# A nanobody against a Haloarcula output domain

The surface this nanobody covered on the halobacterial output domain-containing protein from Haloarcula consisted of an exposed strand edge and a neighboring patch of nonpolar side chains. CDR2 lay along the strand, while CDR3 reached over the patch. All structures and binding effects described here were calculated, and none was measured.

Target sequence: MSGTEDGGEVVDSVTEPYESITEVLVRAVSTASDCDPIDLPPLAETVDADVLEALFPAPDSDLTVSFEFAGMDIVLQSPATVYVQRVSLPE

Starting nanobody: QVQLQESGGGLVQAGDSLRLSCAASGRTSSINIMGWFRQAPGKEREFVAASGSVRYYPDSVKGRFTISRNNAKNTVYLQMNSLKPEDTAVYYCVASEDRNPRLFLENPESGYWGQGTQVTVSS

Backbone model:
Amino acid sequence: MSGTEDGGEVVDSVTEPYESITEVLVRAVSTASDCDPIDLPPLAETVDADVLEALFPAPDSDLTVSFEFAGMDIVLQSPATVYVQRVSLPE
Amino acid sequence: QVQLQESGGGLVQAGDSLRLSCAASGRTSSINIMGWFRQAPGKEREFVAASGSVRYYPDSVKGRFTISRNNAKNTVYLQMNSLKPEDTAVYYCVASEDRNPRLFLENPESGYWGQGTQVTVSS
Repeated sequence: MSGTEDGGEVVDSVTEPYESITEVLVRAVSTASDCDPIDLPPLAETVDADVLEALFPAPDSDLTVSFEFAGMDIVLQSPATVYVQRVSLPE
Repeated sequence: QVQLQESGGGLVQAGDSLRLSCAASGRTSSINIMGWFRQAPGKEREFVAASGSVRYYPDSVKGRFTISRNNAKNTVYLQMNSLKPEDTAVYYCVASEDRNPRLFLENPESGYWGQGTQVTVSS
């Protein structure tokens, strides 16, 4: 289900009807960075949550959304999976 | 009141790269999402890429295609790498005044459309 290794890689999914893609995203980033959610930068400064919620869950689509947040590479993939990986250093 | 002009299509070999451009003119300040759809002969129209507040792609082109946007020129680009024969299609630029990315996917006919540019990838 989820995996963690050196370098902060995590995989998580929306599994409950009351979960949102943004909640799972924040949880996955918190796990990958080993930080409490309150220590993360505000998600709203990076992406509009309404946009993400409009695209996900996407059970009938094969969509991928990518962006950087909190020093991590984020990939959201249909139906509602979040991949988090630490951004590679420049060079 | 928005006109879209695609360019950059052509005939290439499998494994090659190609860059499509789409320039918007007219009332471009109302555009929120720009992107690409494609249609091969005998197949349904297929979403390829979109750029709005996020960039998004289907799995079929992830990692190979990249959309980018020059807001000053109201132009989007589609960089297509590692092209395969199954990428052969007419590529249409599409623009939407609505910021809702799902509406762009599910009801693209409500947007503005270019006339399309042919991309042919030979094996």

Numbering runs sequentially along each chain, without an antibody scheme. Each design was made from, and compared with, the best one so far, called the working design.

## The strand edge and the nonpolar patch

Design 1, Y56R, was a poorer predicted binder. The binder's Y56 had rested against target L55 and V65, and with arginine there the nanobody could not be placed reliably. A flexible, charged side chain was probably a poor substitute for an aromatic ring on this greasy surface.

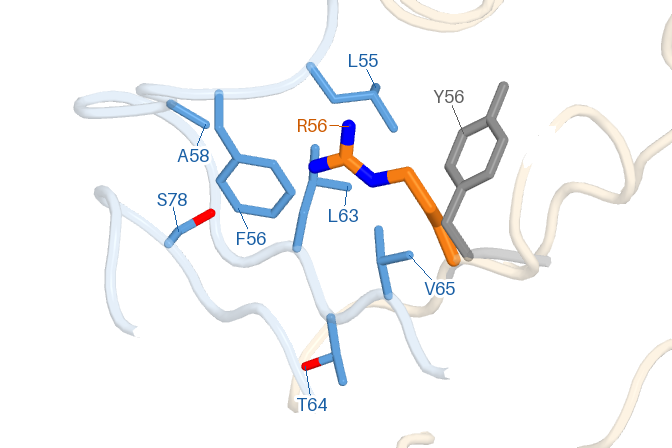
Y56R overlaid on the earlier complex near target L55 and V65, with the old side chain gray, the new one orange and target residues blue. These views use one predicted model apiece and draw its polar contacts as dashes; some don't hold up in repeat predictions, and the text doesn't count them.

With Y57R+P58Q+R99M, the modelled interaction got weaker. Binder Y57 had made a main-chain hydrogen bond with target T64, P58 had grazed target D62, and R99 had formed a salt bridge with target D48. Methionine cannot keep that charge pair, but no clear binding mode emerged, and the three effects could not be separated.

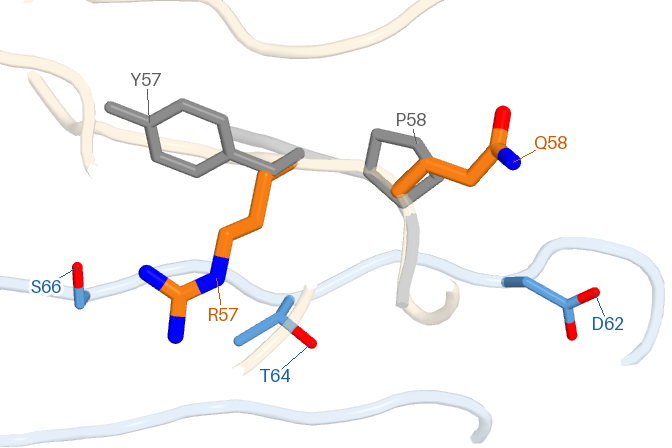
Y57R and P58Q beside target D62, T64 and S66.

D59Q left predicted binding about the same. Glutamine removed a negative charge close to target D62, while keeping the backbone bond and packing with that residue and a hydrogen bond to target Q77. Relieving the like-charge pairing evidently mattered little, and the mutation was not kept.

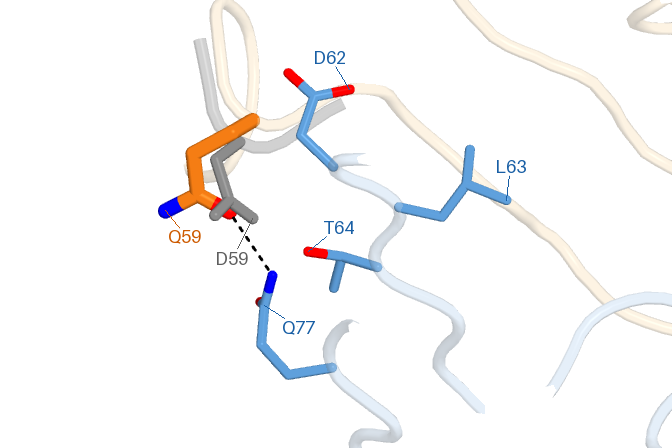
D59Q with target D62, L63, T64 and Q77.

G52D+R102F was predicted to improve binding and became the working design. Binder position 52 had no persistent target contact as either residue. At 102, arginine's hydrogen bonding to the backbone of target A54 and L55 gave way to phenylalanine packing against L55. A ring plausibly suited that leucine, although D52 could have contributed indirectly.

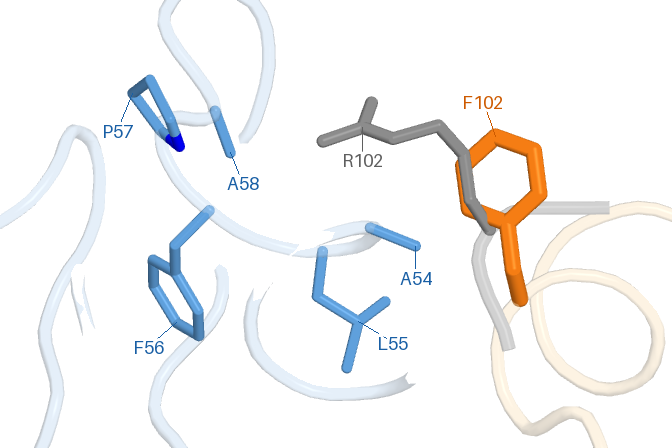
R102F beside target A54 and L55.

## The helix backbone

S53R made a better predicted binder and was carried forward. Binder S53 had hydrogen-bonded to the backbone of target T46. Arginine reached the backbone of A44 and E45 as well, and lay against T46. Its length and multiple hydrogen-bond donors likely suited the carbonyl oxygens exposed at the end of this short helix.

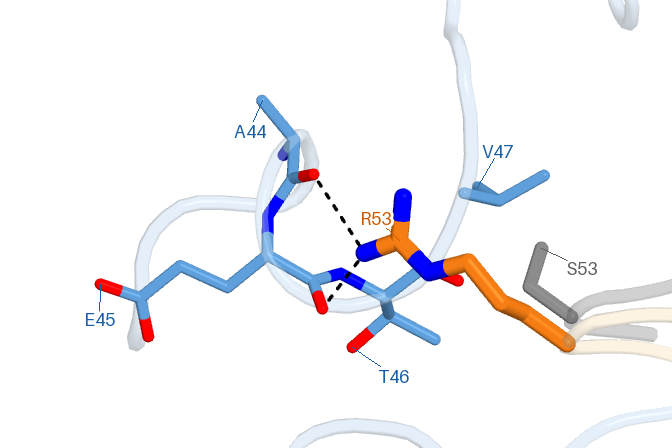
S53R with target A44, E45, T46 and V47.

## CDR2 along the strand and CDR3 beside it

The calculation strongly disfavored Y56E+Y57W+F102L. In the working design, Y56 had touched target V65, Y57 had paired with the T64 backbone, and F102 had covered target A54 and L55. The variant's placement was uncertain. A charge at 56 was a reasonable suspect, given Y56R, but it was not isolated here.

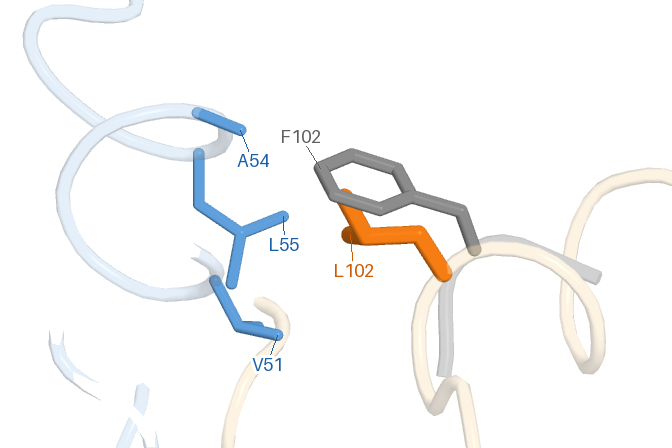
F102L superimposed on the earlier complex near target V51, A54 and L55.

D59Q, tried on the updated working design, again made little difference to the modelled interaction. The charge clash with target D62 disappeared, the backbone bond and packing stayed, and a hydrogen bond to target Q77 appeared. The working design kept D59.

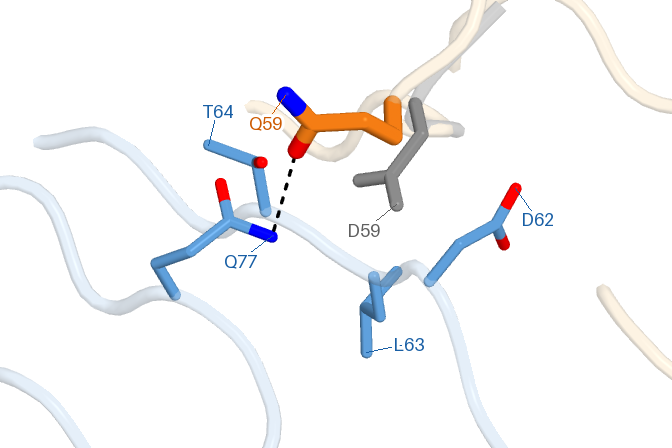
D59Q among target D62, L63, T64 and Q77.

Y57M was expected to hurt binding badly. Methionine preserved the main-chain bond to target T64, and binder D59 even gained a hydrogen bond to that threonine. These contacts did not explain the loss.

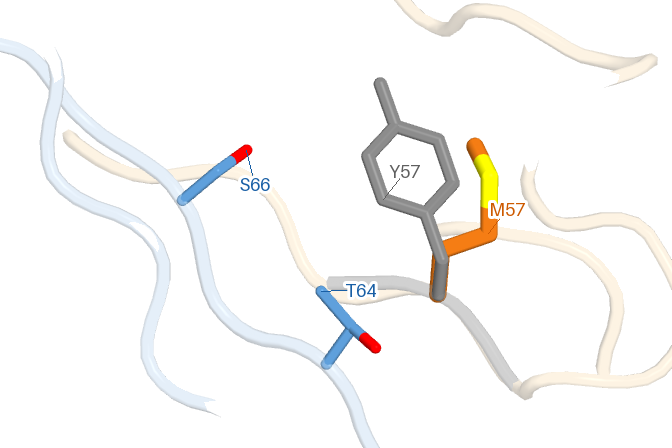
Y57M next to target T64 and S66.

With Y57M+D59Q+F102G, the modelled interaction got stronger, and this became the working design. M57 kept its backbone pairing with target T64 and added further hydrogen bonding to it. Q59 held on to target D62 without the charge clash and also packed against T64, while G102 retained only a glancing contact with target L55.

Elsewhere, binder Y56, K62 and L105 gained packing against target L55, V75 and L63, respectively. Hydrogen bonds from binder R55 to target S66 and from binder K62 to target Q77 were lost. Since Y57M alone had been harmful and D59Q neutral, the predicted gain seemed to depend on context. Removing the ring at 102 may have let the interface settle differently, but F102G was never tried alone.

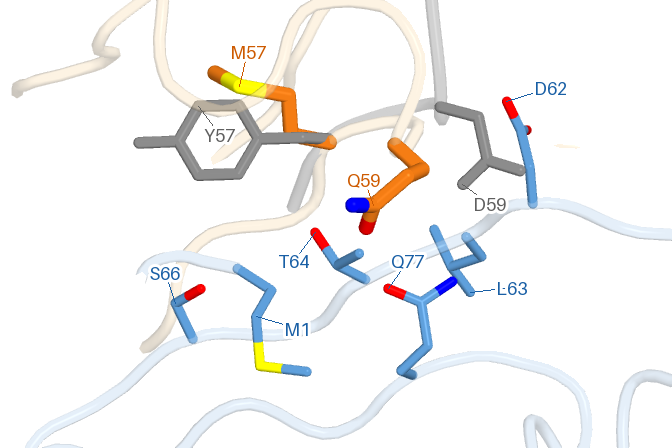
D59Q and Y57M with target D62, L63, T64, S66 and Q77.

R55K+Y56G+P58G was predicted to impair binding severely. Binder R55 had paired with and packed against target S66 and formed a salt bridge with E68. Y56 had covered target L55 and V65, and P58 had brushed D62 and L63. No dependable complex was obtained. Lysine kept the charge, but the glycines removed an aromatic ring and probably loosened CDR2.

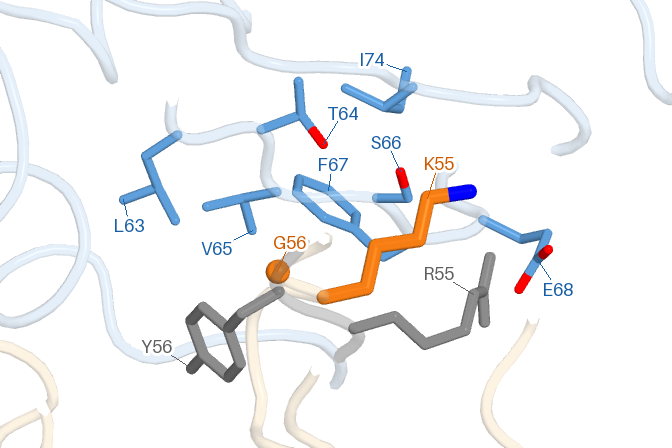
R55K and Y56G overlaid on the earlier complex near target V65, S66 and E68.

## The CDR3 proline and its surroundings

P101L+G102Y gave a much poorer predicted binder. Binder P101 had sat against target V51 and L55, with G102 only skimming L55, and the variant had no well-defined position on the target. Both replacements could offer nonpolar surface, so crowding or a change in loop shape seemed more likely than a polarity mismatch.

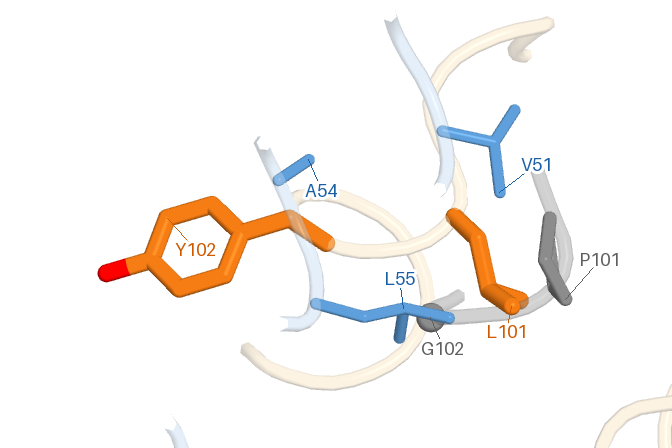
P101L and G102Y near target V51, A54 and L55.

For R55T+M57Y+P101S, the modelled interaction was far weaker. Threonine could not reproduce binder R55's salt bridge to target E68, and serine replaced the proline on V51 and L55 with a small polar group. Tyrosine returned where M57 had bonded to target T64. The docking became ambiguous, leaving the blame unassigned.

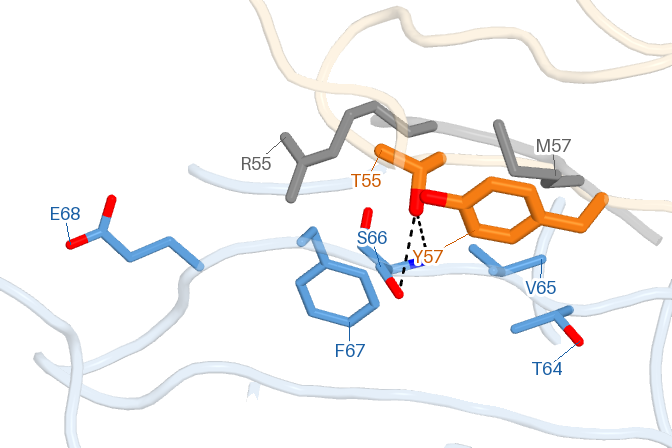
R55T and M57Y along target T64 through E68.

M57Y+P58A+P101S was also heavily disfavored by the calculation, with no trustworthy arrangement of the two proteins. It altered the partner of target T64 and removed the binder prolines near D62 and L63 and on V51 and L55. Lost loop rigidity was one possible cause, though this design shared both M57Y and P101S with the previous one.

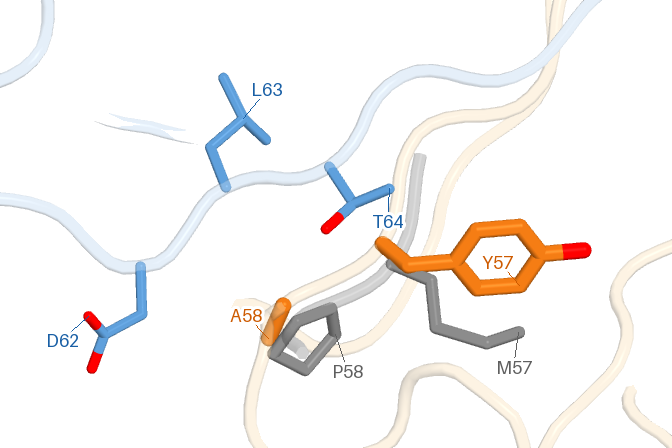
M57Y and P58A beside target D62, L63 and T64.

## Between helix and strand

R53F+V54G was expected to do major harm to binding. Phenylalanine lacks the side-chain donors that binder R53 had offered the backbone of target A44 to T46. Glycine removed the valine that had nestled among target V47, V65 and F67. Either loss could have accounted for the unresolved binding mode.

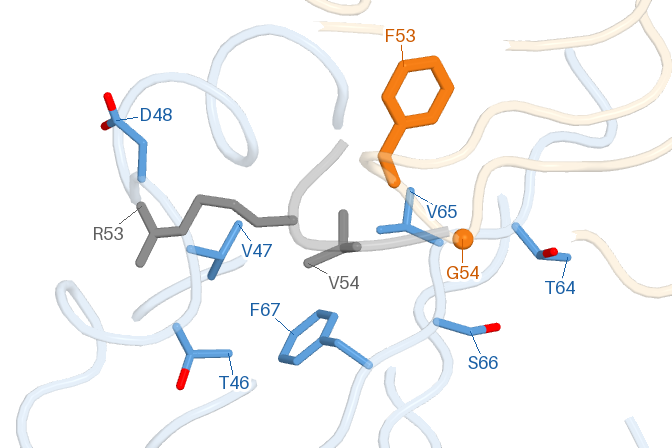
R53F and V54G laid over the earlier complex near target T46, V47, V65 and F67.

P101E on its own sharply impaired predicted binding, and the nanobody again lacked a credible placement. The change exchanged a rigid, nonpolar ring on target V51 and L55 for a carboxylate, not far from target D48. Together with the leucine and serine variants, it suggested that proline supplied both compact packing and a useful loop shape.

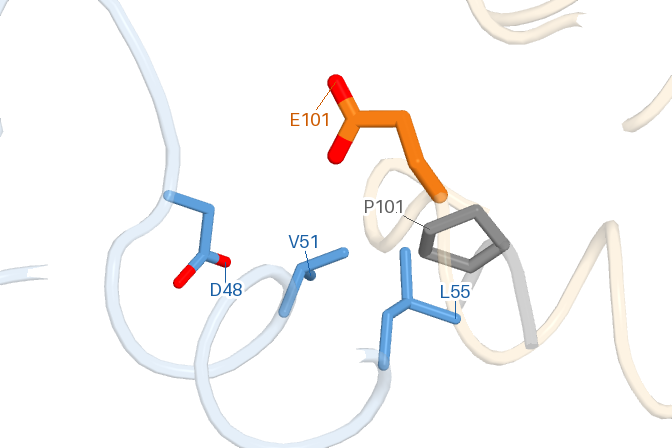
P101E with target D48, V51 and L55.

R53K+V54I+Q59G was a far poorer predicted binder, and its contacts could not be read reliably. Lysine has fewer donors than arginine for the target helix backbone, and isoleucine added bulk against V47, V65 and F67. Glycine removed the side chain that had lain on target D62 and T64, so the two conservative swaps were not necessarily responsible.

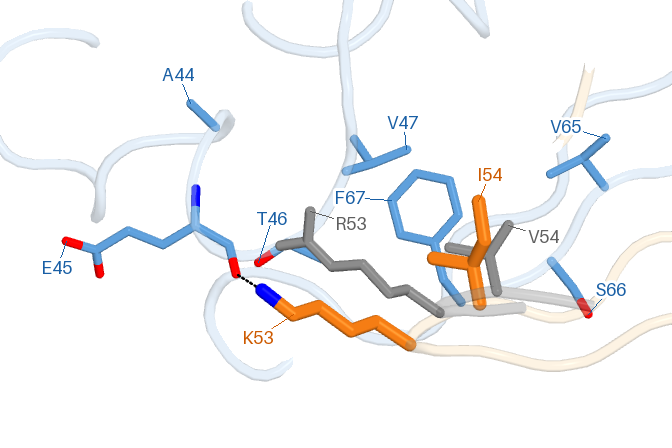
V54I and R53K near target A44 through V47, V65 and F67.

With R53A+V54F, the modelled interaction weakened greatly, and no convincing complex formed. Alanine could not reach across the backbone of target A44 to T46, and phenylalanine may have been too large for the space among V47, V65 and F67. A valine-sized site would fit all the variants at binder position 54, but each also lacked R53.

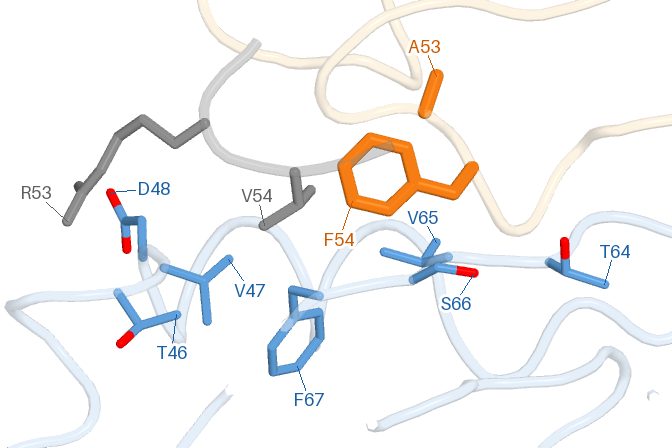
V54F and R53A superimposed on the earlier complex near target T46, V47, V65 and F67.

R55N+G102K left predicted binding essentially unchanged and was not adopted. Binder N55 kept the backbone bond to target S66 but lost the packing there and the salt bridge to E68, while K102 packed against target L55. Either the salt bridge was dispensable or the new contact offset its loss.

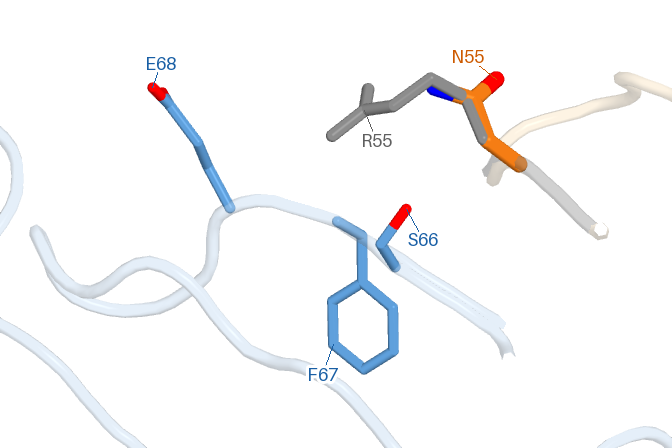
R55N beside target S66, F67 and E68.

## The resulting interface

The best design overall was the one produced by Y57M+D59Q+F102G, which differed from the start by G52D+S53R+Y57M+D59Q+R102G. It was a far better predicted binder than the starting nanobody, although its interface was modelled with only moderate confidence.

Final sequence: QVQLQESGGGLVQAGDSLRLSCAASGRTSSINIMGWFRQAPGKEREFVAASDRVRYMPQSVKGRFTISRNNAKNTVYLQMNSLKPEDTAVYYCVASEDRNPGLFLENPESGYWGQGTQVTVSS

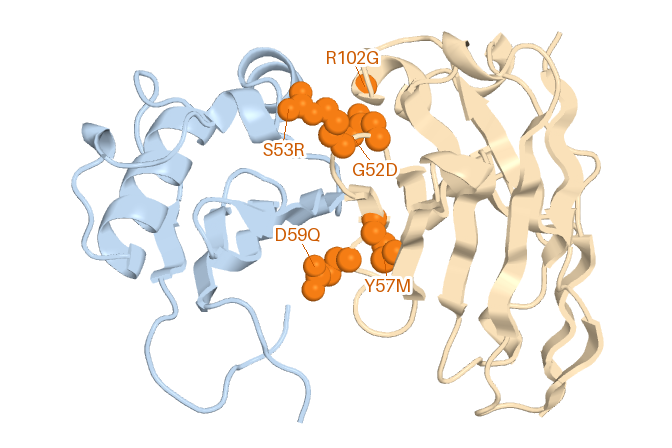
The final complex, with the target pale blue, the binder pale orange and side chains that differ from the start as orange spheres.

The predictions favored a CDR2 whose backbone at 55, 57 and 59 paired with target S66, T64 and D62, with arginine at 53 bonding to the helix backbone at A44 to T46. They also favored nonpolar cover beside the strand: valine at 54 against target V47, V65 and F67, tyrosine at 56 against L55 and V65, and proline at 101 against V51 and L55. Binder L105 and K62 added packing on target L63 and on T64 and V75, respectively.

Binder positions 55, 59 and 102 appeared more tolerant, and methionine at 57 was favored only together with Q59 and G102. The clearest things to avoid, by these calculations, were arginine at 56 and glutamate at 101, both charges on the nonpolar patch. Replacing R53 and V54 together was also consistently disfavored.